Substitutions in a nanobody against a Spiroplasma PPC domain protein

The target is a PPC domain-containing protein from an unclassified Spiroplasma, or possibly one domain of it: MELREKGLDLIVYLNTGEEISKIINKIVREYKIIDAKVTGYGWLSFLEYGVLIENDPIFSQKNHLIELVTVGSLIGLVEEHEMKLMVSAATKKGQHIGEFINGTVVNEFSLTISIIKNDI

The starting nanobody, numbered sequentially along its chain, is: QVQLQESGGGLVQAGGSLRLSCAASAANFKNLHMGWYRQAPGKERAAAAAATPGGSTYAADSVKGRFTISRDNAKNTVYLQMNSLKPEDTAVYYCAALDIYDPGETYWGQGTQVTVSS

Structure prediction before any mutation:
Amino acid sequence: MELREKGLDLIVYLNTGEEISKIINKIVREYKIIDAKVTGYGWLSFLEYGVLIENDPIFSQKNHLIELVTVGSLIGLVEEHEMKLMVSAATKKGQHIGEFINGTVVNEFSLTISIIKNDI
Amino acid sequence: QVQLQESGGGLVQAGGSLRLSCAASAANFKNLHMGWYRQAPGKERAAAAAATPGGSTYAADSVKGRFTISRDNAKNTVYLQMNSLKPEDTAVYYCAALDIYDPGETYWGQGTQVTVSS
Repeated sequence: MELREKGLDLIVYLNTGEEISKIINKIVREYKIIDAKVTGYGWLSFLEYGVLIENDPIFSQKNHLIELVTVGSLIGLVEEHEMKLMVSAATKKGQHIGEFINGTVVNEFSLTISIIKNDI
Repeated sequence: QVQLQESGGGLVQAGGSLRLSCAASAANFKNLHMGWYRQAPGKERAAAAAATPGGSTYAADSVKGRFTISRDNAKNTVYLQMNSLKPEDTAVYYCAALDIYDPGETYWGQGTQVTVSS
């Protein structure tokens, strides 16, 4: 990966074979990030995501895709060091939307991690 | 080109175990995403488990704790260990692969039947 710091914004360019959740967690640990906003877009060769099926009791159905995936939006937060992201993606077969769990990059994937100061 | 061949399916009683194997004919097996999908009668093919080239593994919630995916790069093979089998696990199980450096086509095996009797 390549990481560029611009104030409180961390601009991250991921390469083929890198796993997005591992990279985000690594950055959160290294920068000691408590809270942040996360956005991203790009292409994946693997996506795991969940869809909330029932709310009482809470039940999410997890799915994985082993195919070329176009991510139009990865968006959410790091809260108390934990990633909570939603993904909107497409494959040849249609759209896939839900809670982002992880993805493996193919070609290019761009992340912005905007640190939220909350110690004041 | 990747060719996939599943084996290890069959008939088993509820509570039993099976181990599925998927042998891949590929020059670059270590670069493949490998995964298992299953299709029950009258249902769409659904994800069961996956293993990335980097060694990360995933399992659907319906099989988590019961099914374990593993891979052996020296043998070009991925395994699905299925424990505590239930009648609802009855399905055709398909192996799937995708090369992270040539991701234009997902490769599929022909499937192996797993039948779990009461």

All structures and changes in binding described here come from prediction, not measurement.

In our computational screen, the first substitution, P103V, is predicted to leave binding about the same. The binder's Pro103, in the CDR3 loop, rests against the target's Leu68 and Val106, and valine keeps both contacts. One compact nonpolar side chain seems able to stand in for another here. The starting design remains the current lead.

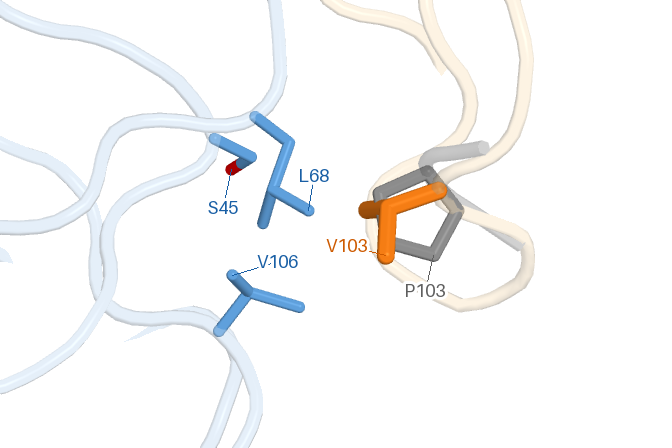
P103V beside the target's Ser45, Leu68 and Val106, with the old side chain in gray, the new one in orange and target residues in blue. Only one of the repeated predictions is pictured each time, with dashes for its possible hydrogen bonds; the text counts only contacts that most of the models share.

L98V appears strongly detrimental to predicted binding. Leu98, also in CDR3, lies against the target's Ser45, Ile66 and Glu67. With valine, the complex cannot be modelled reliably, so there are no new contacts to compare. Valine branches right next to the backbone, which may be awkward at this spot. Leucine stays.

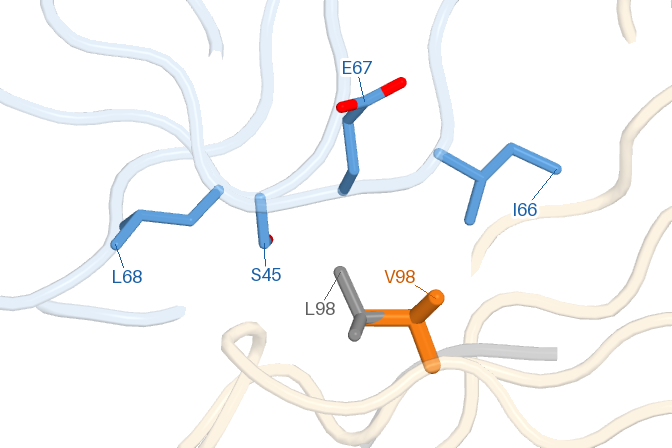
L98V with the target's Ser45, Ile66, Glu67 and Leu68.

The binder is next altered by M34L, and its predicted grip stays much as it was. Met34, in CDR1, only grazes the target's Ile66, and leucine does the same. A swap between similar hydrophobic residues with so little exposure to the target has little to offer, and it is not kept.

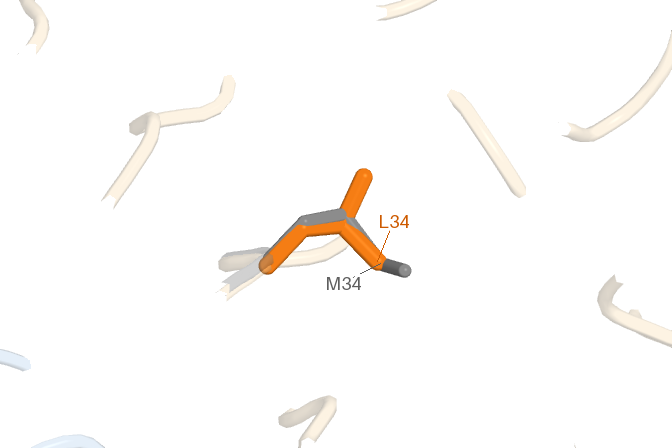
M34L, with no target residue close enough to be drawn.

Variant S56L has far lower predicted affinity than the current lead. Ser56, in CDR2, hydrogen bonds to the target's Glu19 and Lys22. Leucine leans against Glu19 but has no hydroxyl to bond with. Putting a greasy side chain beside charged groups that had a polar partner is the likely cost, and serine is retained.

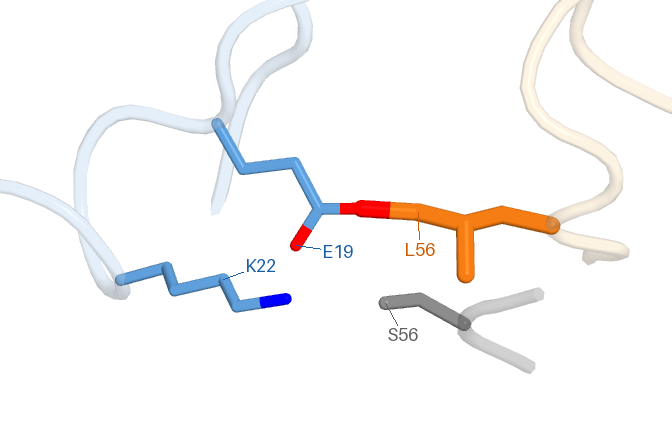
S56L with the target's Glu19 and Lys22.

A97G is predicted to make little difference to binding. Ala97, at the start of CDR3, is only marginally in touch with the target's Ile66, as is the glycine that replaces it. Its methyl group apparently adds little to the interface. The current lead is unchanged.

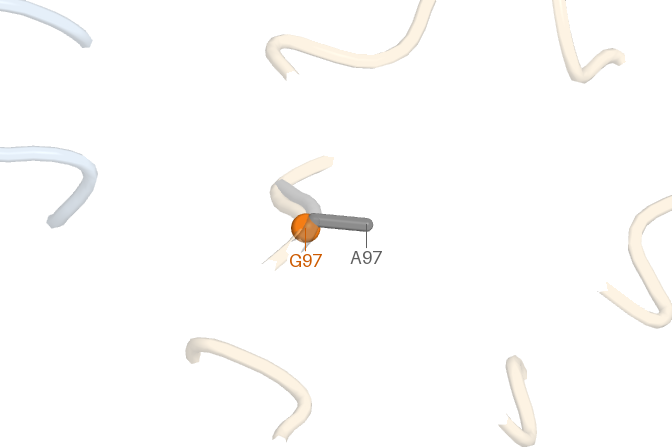
A97G, with no target residue near enough to show.

I100F appears detrimental to binding in the prediction. Ile100 in CDR3 skims the target's Thr16, Gly17, Ser45 and Val106, whereas phenylalanine settles more firmly against Thr16 and Gly17. Closer contact does not translate into a gain, perhaps because a broad, rigid ring fits this surface poorly. The substitution is dropped.

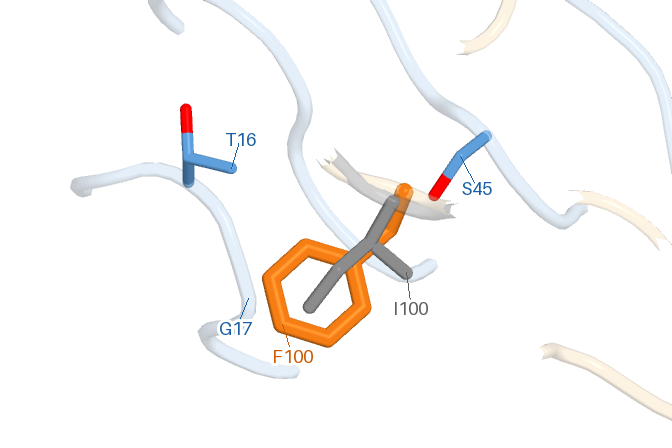
I100F with the target's Thr16, Gly17 and Ser45.

With L98A, the binder's predicted grip tightens. Alanine keeps the contact with the target's Ile66 but gives up Ser45 and Glu67, and the binder's Tyr37 loses its hydrogen bond to the Ile66 backbone. In exchange, other CDR3 residues engage: Ile100 now meets the target's Gly17 and Thr104, and Pro103 reaches Ser45.

A smaller side chain may let the loop settle closer. Since valine is also smaller than leucine yet fares badly, the lack of a branch beside the backbone probably matters too. The L98A design becomes the current lead.

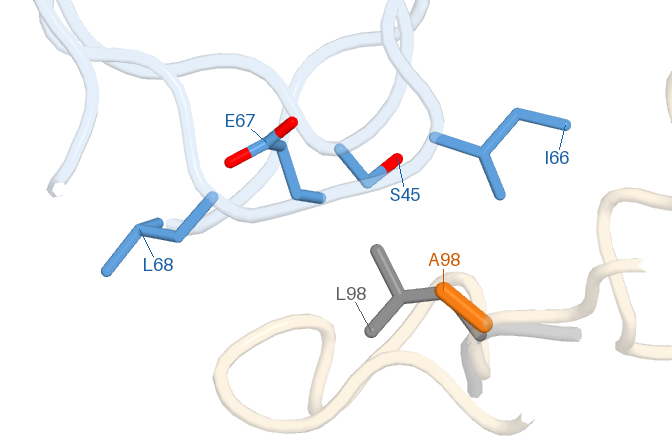
L98A with the target's Ser45, Ile66, Glu67 and Leu68.

Predicted affinity is lower for variant D99L than for the new lead. Both aspartate and leucine at this CDR3 position just brush the target's Ser45, and the differences show up elsewhere. The binder's Ile100 loses its contacts with Gly17 and Thr104, and Ser56 loses its hydrogen bond to Lys22. New hydrogen bonds from the backbones of the binder's Ala49 and Ile100, to the target's His64 and Ser45 respectively, evidently do not compensate. Asp99 may help shape the loop, and it stays.

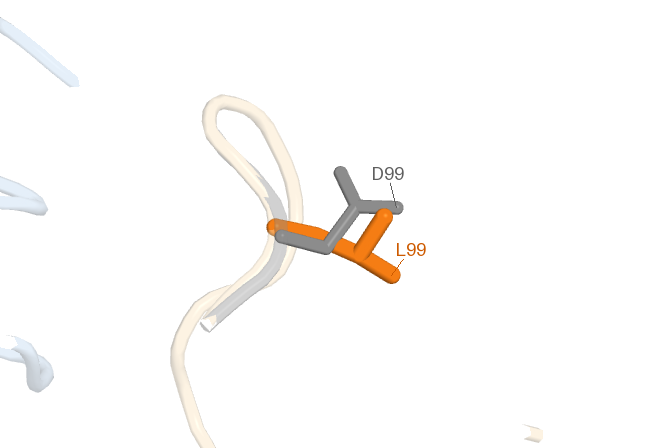
D99L, with no target residue within drawing range.

The screen predicts essentially unchanged binding for G104Y. The binder's Gly104, in CDR3, makes a backbone hydrogen bond to the target's Lys92. Tyrosine loses that bond but lies against the target's Leu68, so a polar contact and a hydrophobic one may roughly cancel. Glycine is retained.

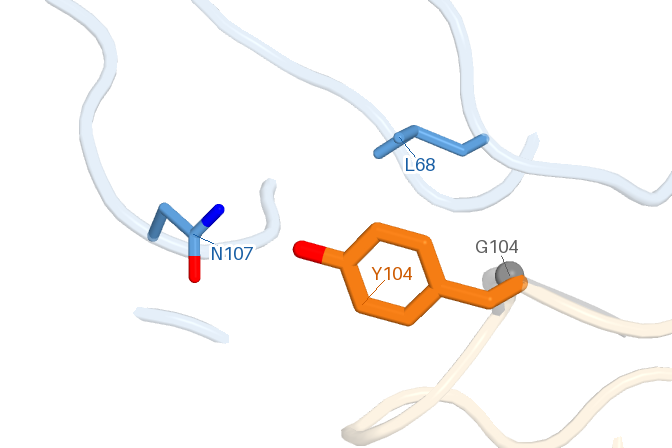
G104Y with the target's Leu68 and Asn107.

G104R likewise appears inconsequential for predicted binding. Arginine preserves the backbone hydrogen bond to the target's Lys92, and its long charged side chain finds no new partner. The position seems to have room for large residues without rewarding them, so the current lead stands.

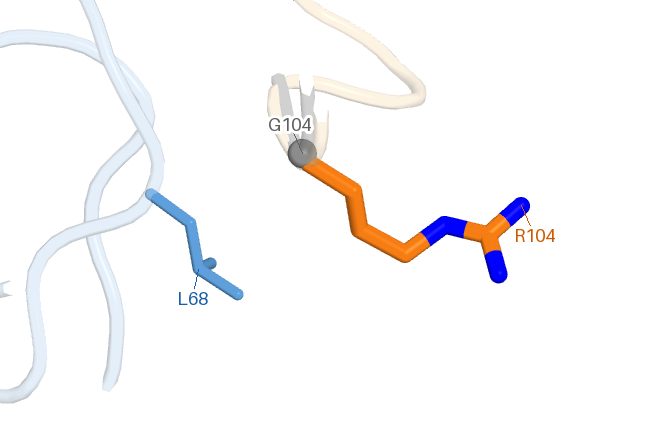
G104R with the target's Leu68.

The next round introduces D99R, and the predicted grip loosens sharply. Arginine, like aspartate, hardly reaches the target's Ser45. In the binder's framework, Ala49 gains a backbone hydrogen bond to the target's His64, while Ala47 loses contact with Asn63. These small shifts do not explain so large a drop. With both a hydrophobic and a positive replacement doing worse, the short acidic side chain may have an indirect role, and it is kept.

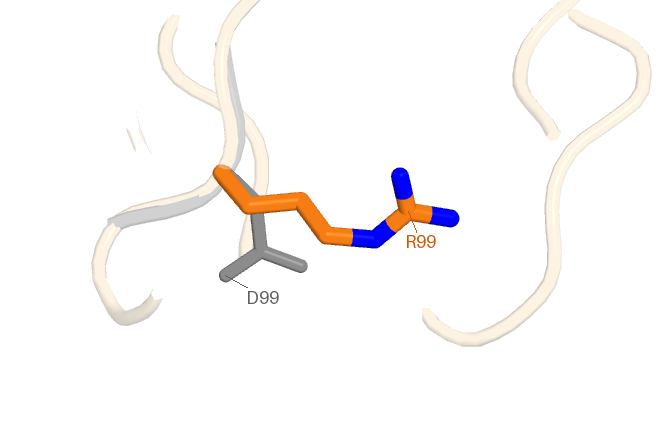
D99R, with no target residue close enough to appear.

Variant Y58A has higher predicted affinity than the current lead. Tyr58 in CDR2 lies against the target's Phe46, Glu48 and Asn102 and hydrogen bonds to Asn102, while alanine retains only the Glu48 contact. Nearby, the binder's Thr52 now presses against Glu19, and the target's Lys22 trades its hydrogen bond with Ser56 for one with the backbone of Gly54.

Removing the ring may let CDR2 seat itself better, which suggests that even a well-connected side chain can be in the way. The current lead is now L98A+Y58A.

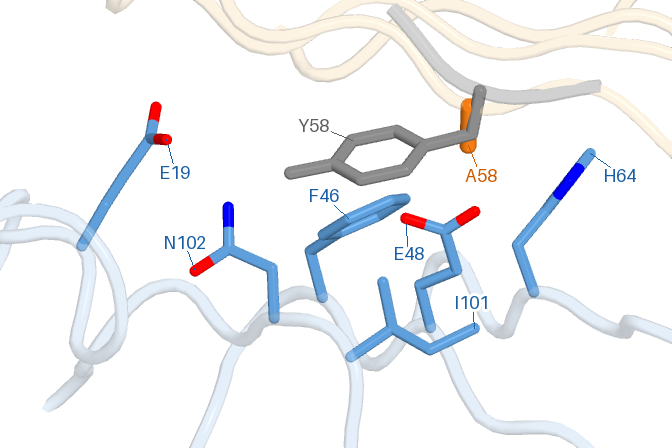
Y58A with the target's Glu19, Phe46, Glu48, His64, Ile101 and Asn102.

P103N is predicted to weaken binding greatly. In the current lead, Pro103 touches the target's Ser45, Glu67, Leu68 and Val106, and its backbone hydrogen bonds to that of Leu68. Asparagine holds on to Ser45 alone, and the neighboring Gly104 loses its bond to the target's Lys92. A polar amide probably suits the Leu68 and Val106 patch poorly, whereas nonpolar valine was tolerated in the starting design. Proline stays.

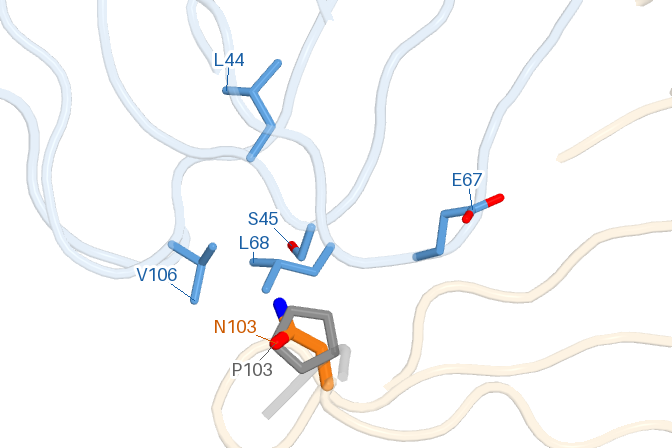
P103N with the target's Leu44, Ser45, Glu67, Leu68 and Val106.

H33Y appears highly detrimental to predicted binding. His33, in CDR1, hydrogen bonds to the target's Ser45 and nestles against Ser45, Phe46 and Thr104. The tyrosine variant yields no dependable model of the complex, so the cause can only be inferred. Its longer ring may neither fit the space nor reproduce histidine's hydrogen bond. The substitution is discarded.

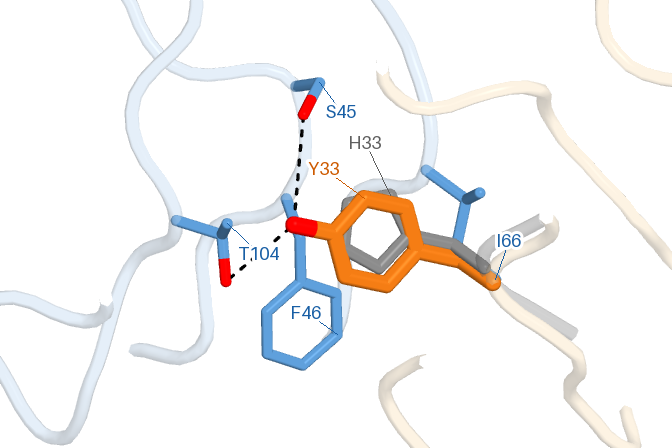
H33Y with the target's Ser45, Phe46, Ile66 and Thr104.

Altering the binder by G54A leaves its predicted grip about where it was. The backbone of Gly54, in CDR2, hydrogen bonds to the target's Lys22, while alanine makes only glancing contact with Glu19 and Lys22. That hydrogen bond therefore looks dispensable, though nothing is gained by losing it, and glycine remains.

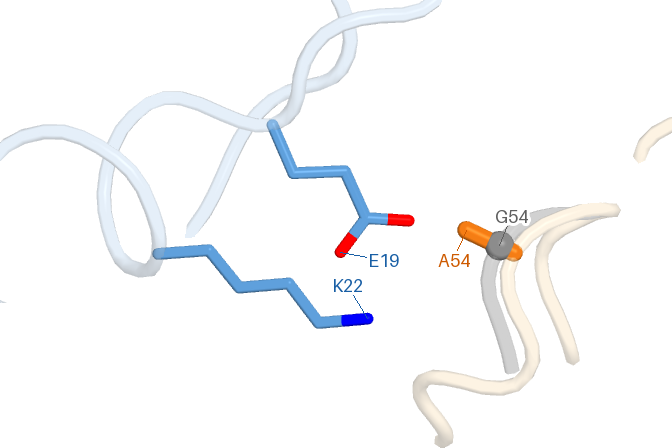
G54A with the target's Glu19 and Lys22.

For variant S56T, predicted affinity is similar to the current lead's. Ser56 at this stage hydrogen bonds only to the target's Glu19. Threonine keeps that bond and adds one to Lys22, but the binder's Gly54 loses its own bond to that lysine. Set beside the leucine result, this suggests that a small side chain with a hydroxyl is what counts. Serine stays in place.

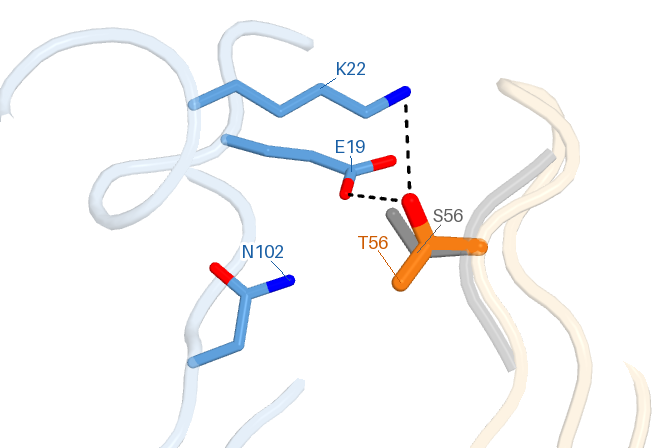
S56T with the target's Glu19, Lys22 and Asn102.

Our screen predicts weaker binding for P103L. Leucine keeps proline's contacts with the target's Ser45, Leu68 and Val106, but loses Glu67 and the backbone hydrogen bond with Leu68. Farther away, the binder's His33 gains contact with Ile66, Ala58 meets Phe46, and Ser56 bonds to Asn102. The framework, however, loses ground, with Tyr37 letting go of the target's His64 and Ala47 of Asn63. The longer side chain may tilt the binder, so being nonpolar does not seem to be enough at position 103. Proline is kept.

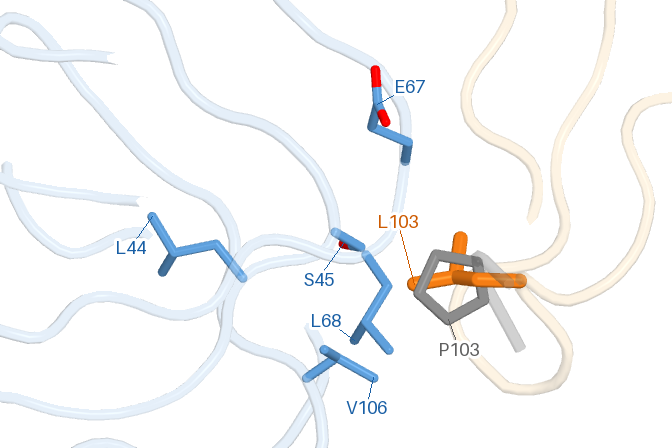
P103L with the target's Leu44, Ser45, Glu67, Leu68 and Val106.

I100M appears beneficial to predicted binding. Ile100 in the current lead lightly touches the target's Thr16, Gly17, Ser45, Thr104, Val105 and Val106, and methionine skims the same surface apart from Thr104. The binder's His33 also gains contact with the target's Ile66. These modest changes do not clearly account for the improvement, although a flexible, unbranched chain may adapt better than isoleucine or phenylalanine. The substitution is carried forward.

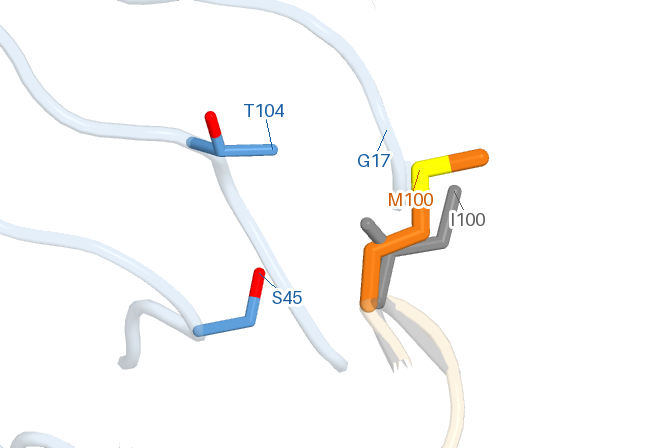
I100M with the target's Gly17, Ser45 and Thr104.

The best design overall is L98A+Y58A+I100M. It is predicted to bind far better than the starting nanobody, and its interface is modelled with confidence. Its sequence is: QVQLQESGGGLVQAGGSLRLSCAASAANFKNLHMGWYRQAPGKERAAAAAATPGGSTAAADSVKGRFTISRDNAKNTVYLQMNSLKPEDTAVYYCAAADMYDPGETYWGQGTQVTVSS

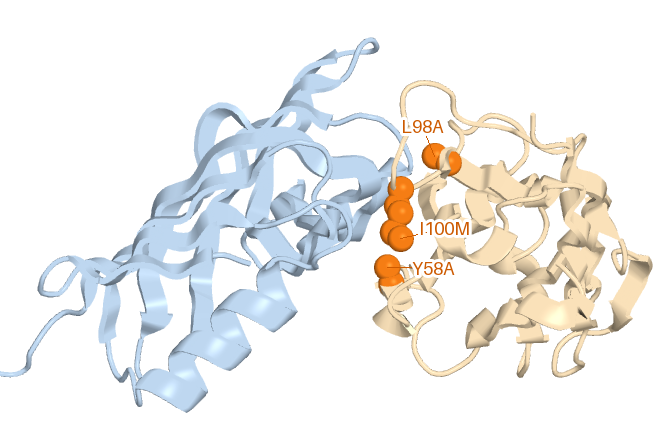
The final complex, with the target in pale blue, the binder in pale orange and the side chains that differ from the start as orange spheres.

For this target, the predictions favor a binder that fits closely around Ser45, Phe46, His64 and Ile66 without crowding them. On the binder, they favor histidine at 33 for its hydrogen bond to Ser45, and a compact nonpolar residue at 103, with proline the safest choice, against Leu68 and Val106. Position 56 does best with a small hydroxyl-bearing side chain facing the target's Glu19. Alanine is preferred at both 58 and 98, flexible methionine at 100, and aspartate at 99 despite its slight direct contact.

Other modelled contacts are never tested by substitution. The binder's Tyr37, Ala47 and Ala50 gather around the target's His64, Thr52 bonds to Glu19, Asp61 forms a salt bridge with Lys62, Tyr101 rests on Thr16, and Thr106 bonds to the Ile66 backbone. Binder positions 34, 54, 97 and 104 tolerate the replacements tried but gain nothing from them.

The predictions argue against tyrosine at 33, leucine at 56, valine at 98, leucine or arginine at 99, phenylalanine at 100, and asparagine or leucine at 103. More broadly, they favor keeping the polar anchors while trimming or loosening the side chains around them, since added bulk brings no predicted gain in these rounds.